# Mutations in a minibinder against an Actinoplanes SseB-domain protein

The target was an SseB protein N-terminal domain-containing protein from Actinoplanes.

Target sequence: MPFPGNVLEAVLFDVWRGMVPPEALLMAVADHPVWVPLPERPDGSGGGLPGILIDGAPYIAVYTSVEQLAVAGVAELRRVRLNGRQLSSRTAQGSGFAVNPGCRVGMPLPAAAVDQLRGPQPGQERGPRPGRERRVRLRHPHPPPRELLNALIAEFHRTPAVLEARIVLSAGDDEPGTLVVGIRPDRGIGTWLADSRDAVRRASRTILLAYTVDGLFLDEPGGVVVDWMIQETEPFYRRW

Starting binder sequence: MEVEMTERELLELLRRQFGDKELIRRIRFRNEDGEEVFVRIFQYRDGEWIVNIVYRKGDRIRPKKHIKPPGYDINSFEIR

Folding the sequences together gives this model.
């Protein structure tokens, strides 16, 4: 499986590129499998963890996949598979995690970060609260996301399948929102769906946003969302 | 007019109509500066992973920033 081949590797790659803060990597390591190669000890005893030194500080070597073990040349060693939280309970305080040493994409988590896994955990909620569903409201984005709008206009100008576009912000109190781009397509163009998807993806990729960007089609049944967009917004783009 | 709905209803609509990526995981934690950090991890149909990160403290919301890993220098790491 090519890298990145799992959720942890996707987070690692973005942190490695400087796109994502290392706190996200710490939490991803805590909750996802890592592979730890076990060096043989001279006396034949097991139980040692692979320590390496980076600038004189101790780290435990961990890998994000079996493929990365092979890339690093350690695939023939015995290994254990566990998540970073479990590993942190088995390592001495003051040791960090060296993620993917010997691989193209890797980085250390310093001991101060890893030590947070050894104490009480921050509140972690992966789903809705019991008895409550998340709710969102539609509204105009204020201020208007000018960089995104300009990028979308440029992409749509080059995309004959897009005849009209509108935008709304969907947001609630508990989580960052989503910008929804409503597109009126020319369905007579056989690639209209792929062209619309690709245009939005290219535009959103170039812009730093607090929101995710998604889409829908104004000529499909969309209930209150499409109705609101048509009634309460003006197109930011029309082909004619 | 005012429109409110569940997030699930909205996400299902977007998936049905546009469906270019799937939300794989949400991670929420508080950093040492007291900011809430929201991480949303998506995968496009072609397998590309995308990560969206937002910091929030009070009414302030800021997008992800290009942040180099602290103290990490690949050239000083024992690799290869």
């Amino acid at each position: 499986m090519p890298f990145p081949g799992n959720v942890l590797e996707a987070v690692l790659f973005d942190v490695w590129r400087g796109m994502v803060p290392p706190e996200a990597l710490l939490m991803a390591v805590a909750d996802h499998p890592v592979w730890v190669p076990l060096p043989e000890r001279p006396d034949g005893s097991g139980g040692g963890l692979p320590g390496i030194l980076i600038d004189g500080a101790p780290y435990i070597a961990v890998y994000t996949s079996v493929e990365q073990l092979a890339v690093a040349g350690v695939a023939e060693l015995r290994r254990v598979r566990l998540n970073g939280r479990q590993l942190s309970s088995r390592t001495a305080q003051g040791s960090g995690f060296a993620v993917n040493p010997g691989c193209r994409v890797g980085m250390p988590l310093p001991a101060a970060a890893v030590d947070q896994l050894r104490g009480p955990q921050p509140g972690q909620e992966r789903g809705p609260r019991p008895g409550r569903e998340r709710r969102v409201r539609l509204r105009h984005p204020h201020p208007p996301p000018r960089e995104l709008l300009n990028a979308l206009i440029a992409e749509f100008h080059r995309t004959p399948a897009v005849l009209e576009a509108r935008i709304v912000l969907s947001a609630g109190d508990d989580e960052p929102g989503t910008l929804v781009v409503g597109i009126r397509p020319d369905r007579g163009i056989g690639t209209w769906l792929a062209d619309s998807r690709d245009a939005v993806r290219r535009a959103s990729r170039t812009i730093l946003l607090a929101y995710t960007v998604d889409g829908l089609f104004l000529d499909e049944p969309g209930g209150v969302v499409v109705d609101w967009m048509i009634q309460e917004t003006e197109p930011f783009y029309r082909r004619w | 007019m005012e429109v409110e709905m569940t997030e699930r209803e909205l996400l299902e609509l977007l998936r049905r109509q546009f469906g270019d990526k799937e939300l794989i995981r949400r991670i929420r934690f508080r950093n040492e500066d007291g900011e809430e950090v929201f991480v949303r991890i998506f995968q496009y149909r072609d397998g590309e992973w995308i990560v969206n990160i937002v910091y929030r403290k009070g009414d302030r919301i800021r997008p992800k920033k290009h942040i180099k890993p602290p103290g990490y220098d690949i050239n000083s790491f024992e690799i290869r």

All structures and binding outcomes here were predicted from modeled target–binder complexes, not measured.

## Trial 1: V3Y/I67T/P69W

In the starting binder, the first parent, V3 packed against target L138, V224 and W228. I67 made a backbone hydrogen bond to target G18, and P69 touched target V15.

There was reason to expect that V3Y/I67T/P69W made binding neither stronger nor weaker, so the parent stayed. Y3 added target V225, and W69 lay against target P22 and M107–P110, but T67 lost its hydrogen bond. Gains and losses may have canceled.

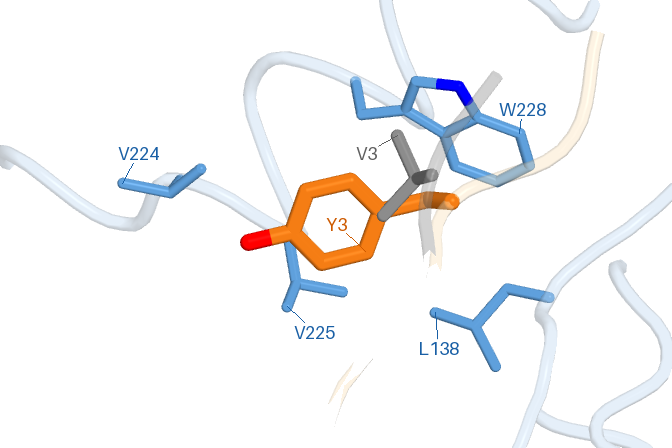
V3Y beside target L138, V224, V225 and W228, with the old side chain gray, the new one orange and target residues blue. Each close-up shows one of several predicted models, with close polar atoms joined by dashes; the discussion ignores those that don't recur across predictions.

## Trial 2: R16M/F77I

Binder R16 grazed target P221, while F77 packed against target I52, I54 and P101.

One would expect R16M/F77I to bind more weakly than the parent, and it was dropped. M16 had no lasting contact, and I77 only brushed target I52 and L53. The smaller side chain probably covered this hydrophobic patch less well than the ring had.

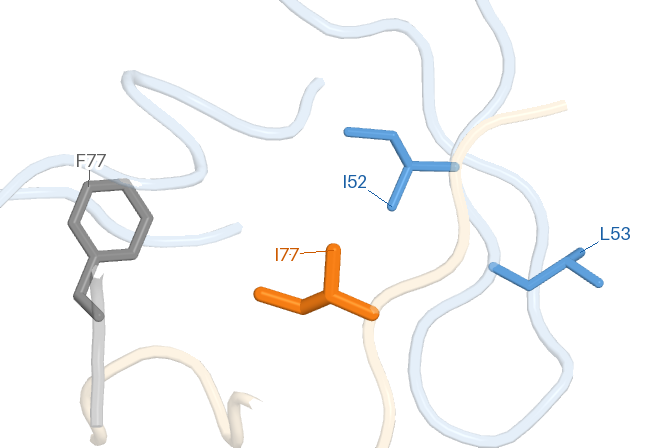
F77I near target I52 and L53, with the old binder overlaid on the new pose.

## Trial 3: I50A/P63H

Binder I50 hardly reached target D14, and P63 rested on the target's L208–A210 loop.

I50A/P63H gave a predicted gain in affinity and became the parent. A50 made no stable contact, and H63 kept the proline's partners. The binder shifted, gaining a salt bridge from R28 to target D174 and hydrogen bonds from R56 and K65 to the backbone of target D174 and S204, respectively. This repositioning may have mattered more than the mutated residues' own contacts.

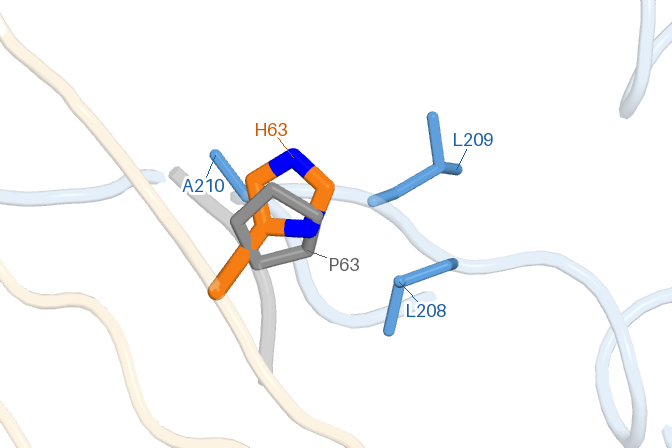
P63H against target L208, L209 and A210, with the old binder overlaid on the new pose.

## Trial 4: E48S/H63A/S76D

Binder E48 formed salt bridges with target R201 and R205, H63 packed on target L208–A210, and S76 was free of the target.

In the models, E48S/H63A/S76D seemed inconsequential for binding, and it was not kept. S48 hydrogen-bonded to target R201, A63 only skimmed the loop, and D76 paired with target R81. Either the lost contacts were dispensable or the new ones compensated.

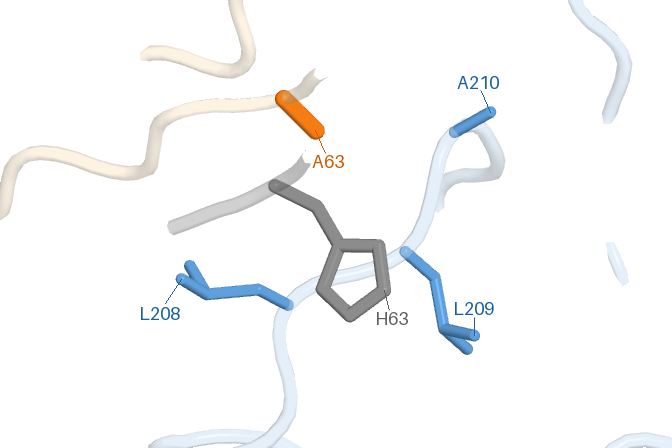
H63A beside target L208, L209 and A210.

## Trial 5: N75D/S76L

Neither binder loop residue, N75 or S76, had a regular partner on the target.

The binder bearing N75D/S76L was predicted to stick about as well as the parent, which stayed. Both replacements also remained off the target, probably explaining why added charge and hydrophobicity mattered little.

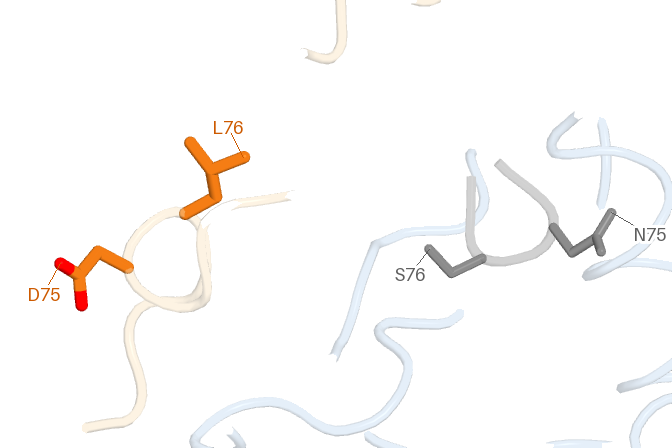
N75D/S76L, with the old binder overlaid on the new pose and no target residue near enough to draw.

## Trial 6: L14N/R28N

Binder L14, in the helix, packed against target V180, D214 and L216. R28 formed salt bridges with target D174 and E175.

The predicted effect of L14N/R28N was strongly negative, and it was discarded. N14 touched only target D214, and N28 made a hydrogen bond to target E175. The binder had given up both hydrophobic packing and charge pairing, and either could account for the decline.

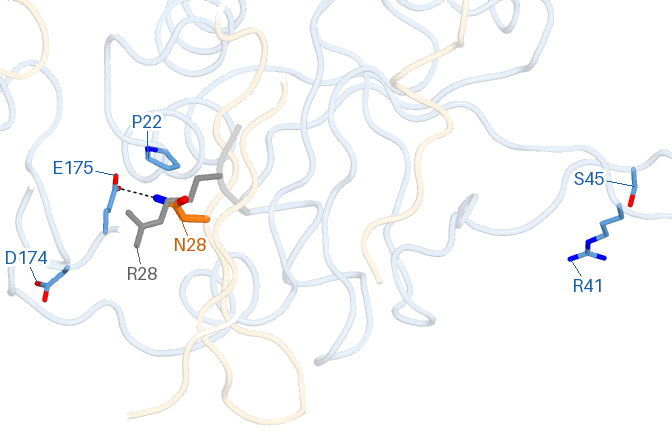
R28N with target P22, R41, S45, D174 and E175.

## Trial 7: R8K/I79M

Binder R8 formed a salt bridge with target E133, whereas I79 no longer contacted the target in this parent.

There was reason to expect that R8K/I79M left binding much as it was, so the parent stayed. Neither new residue held on to the target, suggesting that the salt bridge contributed little.

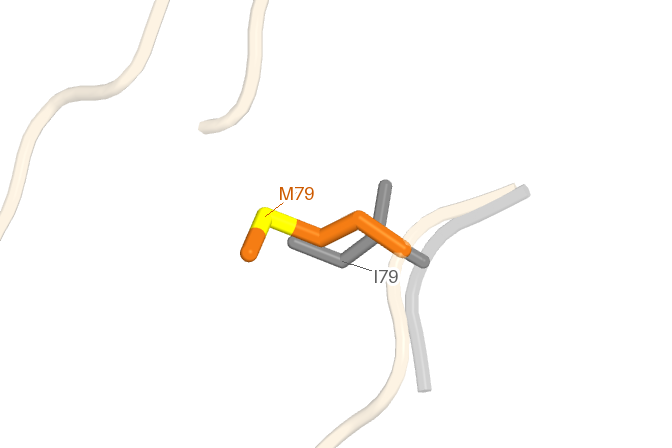
I79M, with the old binder overlaid on the new pose and no target residue within drawing range.

## Trial 8: R26Q/R40H

Binder R26 lay against target R134 despite their like charges. R40 packed on target P176 and T212 and hydrogen-bonded to the backbone of target G177.

One would expect R26Q/R40H to bind far more weakly than the parent, and it was rejected. Q26 lost contact, and H40 retained only target T212. Histidine probably lacked the reach to engage the target's P176–G177 loop, although R26Q may have shared the blame.

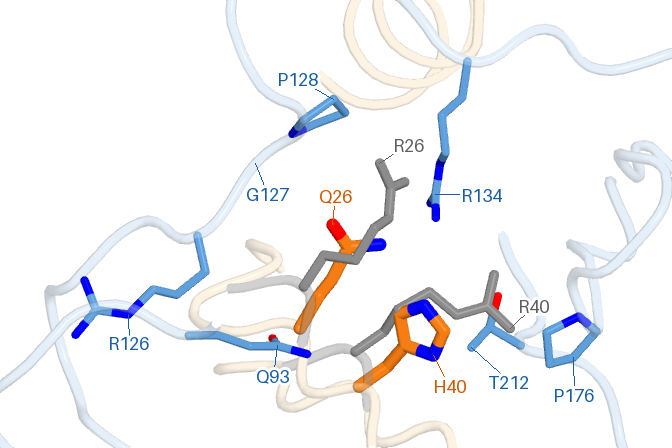
R26Q/R40H with target residues including R134, P176 and T212.

## Trial 9: L14R/I27D/F38Y

Binder L14 sat on target V180, D214 and L216, I27 had no persistent contact, and F38 packed on target E175 and P176.

L14R/I27D/F38Y gave a predicted loss of affinity and was dropped. D27 stayed off the target, and Y38 added a hydrogen bond to the backbone of target D174. R14 paired with target D214, while binder K21 lost its own bridge to that residue. Like N14, R14 also lost target L216, hinting that this site preferred a hydrophobic side chain.

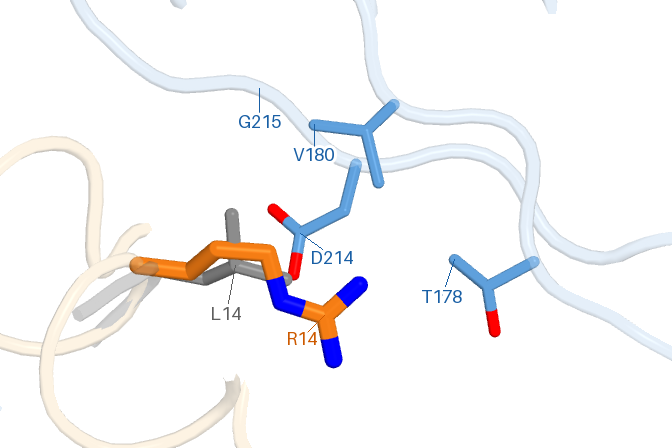
L14R near target T178, V180, D214 and G215, with the old binder overlaid on the new pose.

## Trial 10: D20T/L23M/K65N

Binder D20 touched target R197 and lay near the like-charged target D214. L23 had no firm contact, and K65 hydrogen-bonded to the backbone of target S204 and I207.

D20T/L23M/K65N seemed inconsequential for predicted binding and was not retained. T20 still touched target R197, M23 grazed target R17, and N65 engaged target L208 and L209. Relief of charge repulsion may have offset the loss of binder K21's salt bridge to target D214.

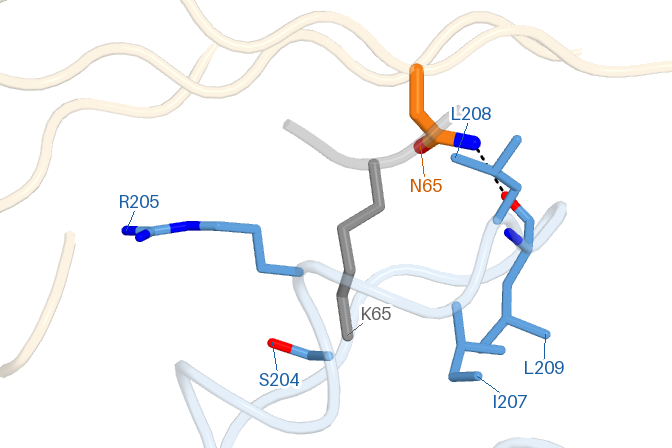
K65N with target S204, R205, I207, L208 and L209.

## Trial 11: M1I/G19Y/N31Y

Binder M1 made a backbone hydrogen bond to target W228, G19 skimmed target R197, and N31 had no settled partner.

The binder bearing M1I/G19Y/N31Y was predicted to stick far worse than the parent and was discarded. Contacts at these positions were unchanged and did not explain the result. The pose shifted and binder Q17 lost target L216, perhaps because the turn after the helix needed glycine's flexibility.

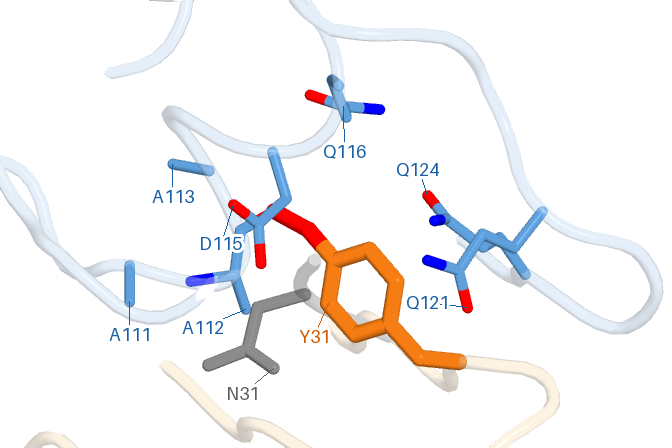
N31Y near target A111–A113, D115 and Q116, with the old binder overlaid on the new pose.

## Trial 12: D20I/N75L

Binder D20 rested on target R197, close to target D214, and N75 was off the interface.

The computed effect of D20I/N75L on binding was strongly negative, so the parent stayed. I20 kept target R197, and L75 gained nothing. Binder K21 lost its bridge to target D214, but that had also happened in the neutral D20T trial, and the contacts offered no clear explanation.

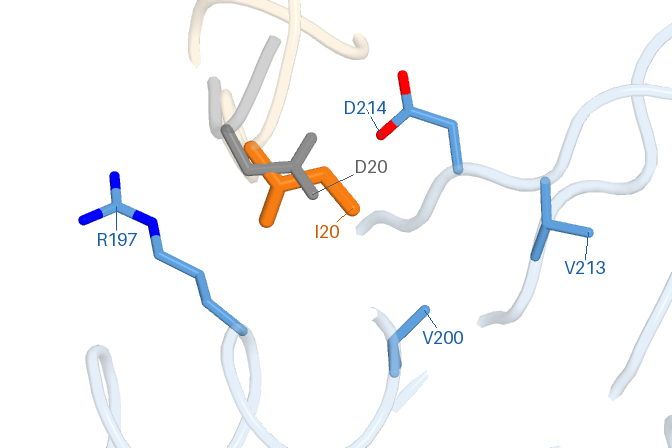
D20I near target R197, V200, V213 and D214, with the old binder overlaid on the new pose.

## Trial 13: Q17L/F18Y/E32Y

Binder Q17 packed on target L216 and E220 and hydrogen-bonded to the backbone of target F217 and P221. F18 nestled among target S196, R197, V200, G215 and F217. E32 had no lasting contact.

There was reason to expect that Q17L/F18Y/E32Y made binding much weaker, and it was rejected. Y32 reached target G73 and E76, but L17 kept only target E220, and Y18 lost target S196 and V200 while gaining L216. Leucine could not replace the amide's hydrogen bonds, and the tyrosine hydroxyl may have fitted the pocket poorly.

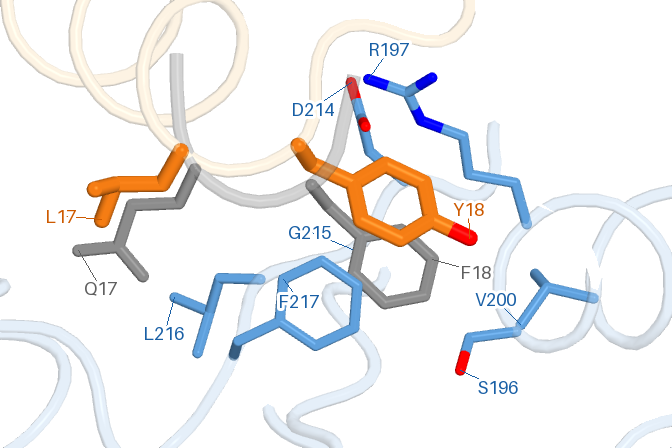
Q17L/F18Y with target S196, R197, V200 and D214–F217.

## Trial 14: E4D/E78Q

Binder E4 lay against target R135 and R137, forming a salt bridge with the former. E78 did not engage the target.

One would expect E4D/E78Q to bind about as tightly as the parent, which stayed. D4 paired with both arginines, and Q78 brushed target G18 and M19. Either acid apparently suited this basic patch.

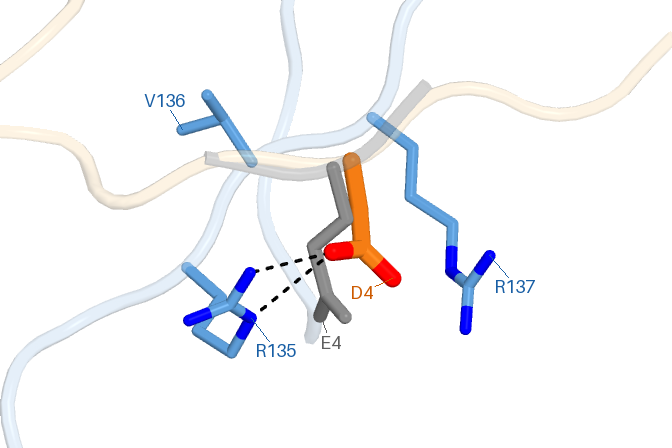
E4D beside target R135, V136 and R137, with the old binder overlaid on the new pose.

## Trial 15: E4K/F42P/D46S

Binder E4 paired with target R135, F42 packed on target T212, and D46 paired with target R201.

E4K/F42P/D46S gave a large predicted loss of affinity and was dropped. The complex could not be modeled reliably, so its contacts were unknown. Plausible causes were a lysine facing arginines, a proline disrupting a binder strand and the removal of a salt bridge.

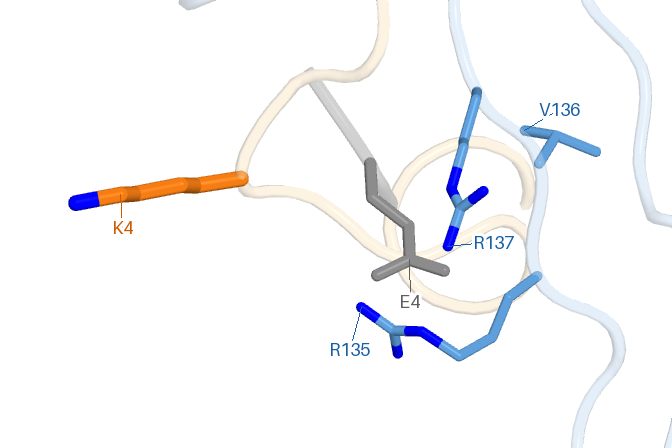
E4K near target R135, V136 and R137, with the variant overlaid on the parent's pose.

## Trial 16: I27L/N52H/H63P

Binder I27 had no regular contact. N52 packed on target T212 and hydrogen-bonded to the backbone of target L209, and H63 lay on target L208–A210.

In the models, I27L/N52H/H63P seemed favorable to binding, and it became the parent. L27 stayed off the target, H52 kept only target T212, and the restored P63 touched target L208 and L209. The pose shifted, and binder R28 replaced R56 in hydrogen-bonding to the backbone of target D174. These contacts did not explain the gain, though the reversion showed that H63 was not essential.

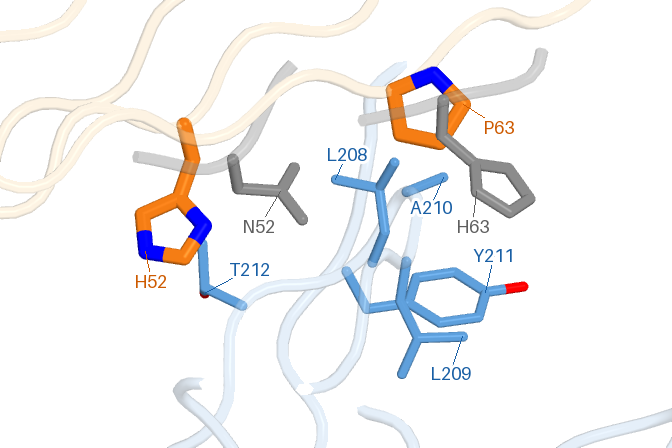
N52H/H63P along target L208–T212.

## Trial 17: L27Y/E36W/E78R

Binder L27 and E78 had no stable target contacts, and E36 lay near the like-charged target D174.

The binder bearing L27Y/E36W/E78R was predicted to stick worse than the parent and was not kept. Y27 packed on target M27 and A28, W36 found no partner, and R78 grazed target I52. As the binder shifted, its R28 lost both the salt bridge and the hydrogen bond to target D174, which may have outweighed the new packing.

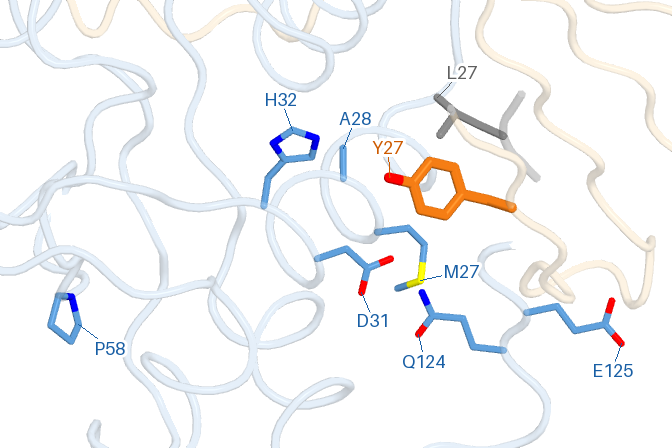
L27Y with target residues including M27, A28, D31 and H32.

## Trial 18: E7M/R8N/V39I

Binder E7 packed on target R134 and V136 and made a backbone hydrogen bond to the former. R8 paired with target E133, and V39 had no steady partner.

The predicted effect of E7M/R8N/V39I was strongly negative, so the parent stayed. M7 kept the hydrogen bond but stopped packing on target R134, N8 hydrogen-bonded to target E133, and I39 touched target A24. Binder V3 lost its backbone bond to target L138 and its packing on target W228. Since R8K had been tolerated, loosening of the N-terminal segment seemed a likelier cause than the lost salt bridge.

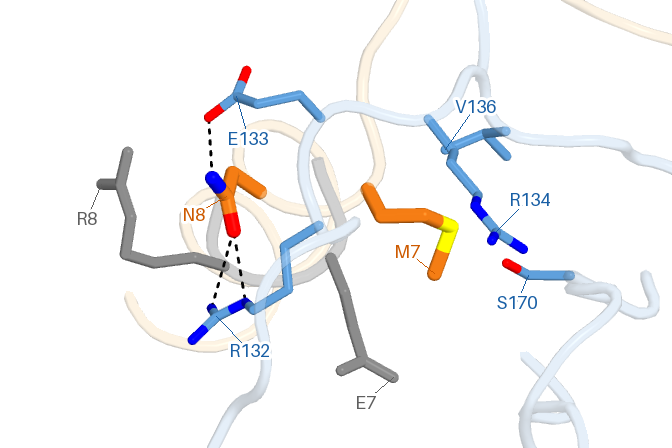
E7M/R8N near target R132, E133, R134, V136 and S170, with the old binder overlaid on the new pose.

## The final design

The best design came from trial 16 and carried I27L/I50A/N52H relative to the start. It was predicted to bind far better than the starting binder, with a confidently modeled interface.

Final binder sequence: MEVEMTERELLELLRRQFGDKELIRRLRFRNEDGEEVFVRIFQYRDGEWAVHIVYRKGDRIRPKKHIKPPGYDINSFEIR

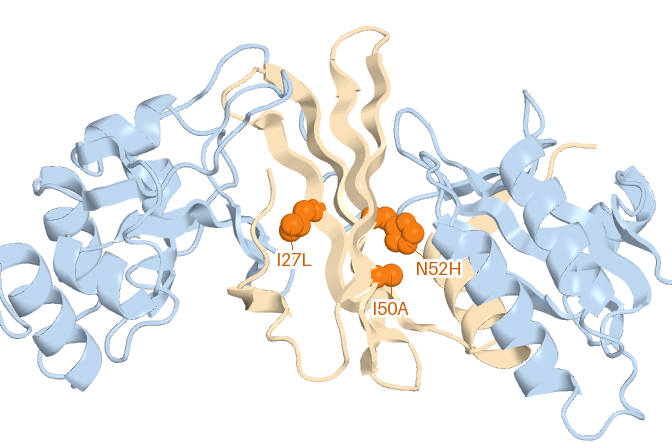
The final complex, with the target pale blue, the binder pale orange and side chains differing from the start as orange spheres.

## What the target wanted

Because mutations came in groups, preferences at single positions remained inferences. The predictions favored an N-terminal binder segment whose backbone, at V3, M5 and E7, paired with target L138, V136 and R134. Position 4 suited an acid facing target R135 and R137.

In the binder helix, they favored hydrophobic L14 against target V180 and L216, the Q17 amide reaching the target backbone, and F18 beside target V200, with glycine following. On the binder sheet, they favored long basic side chains: R28 for target D174 and E175, and R40 for the backbone of target G177. Binder positions 8, 48, 63 and 65 appeared more tolerant.

The predictions argued against polar residues at binder position 14, shorter ones at 28 or 40, and, more tentatively, lysine at 4 or proline at 42. New peripheral contacts did not reliably help. Both predicted gains came with shifts in pose that preserved the central contacts.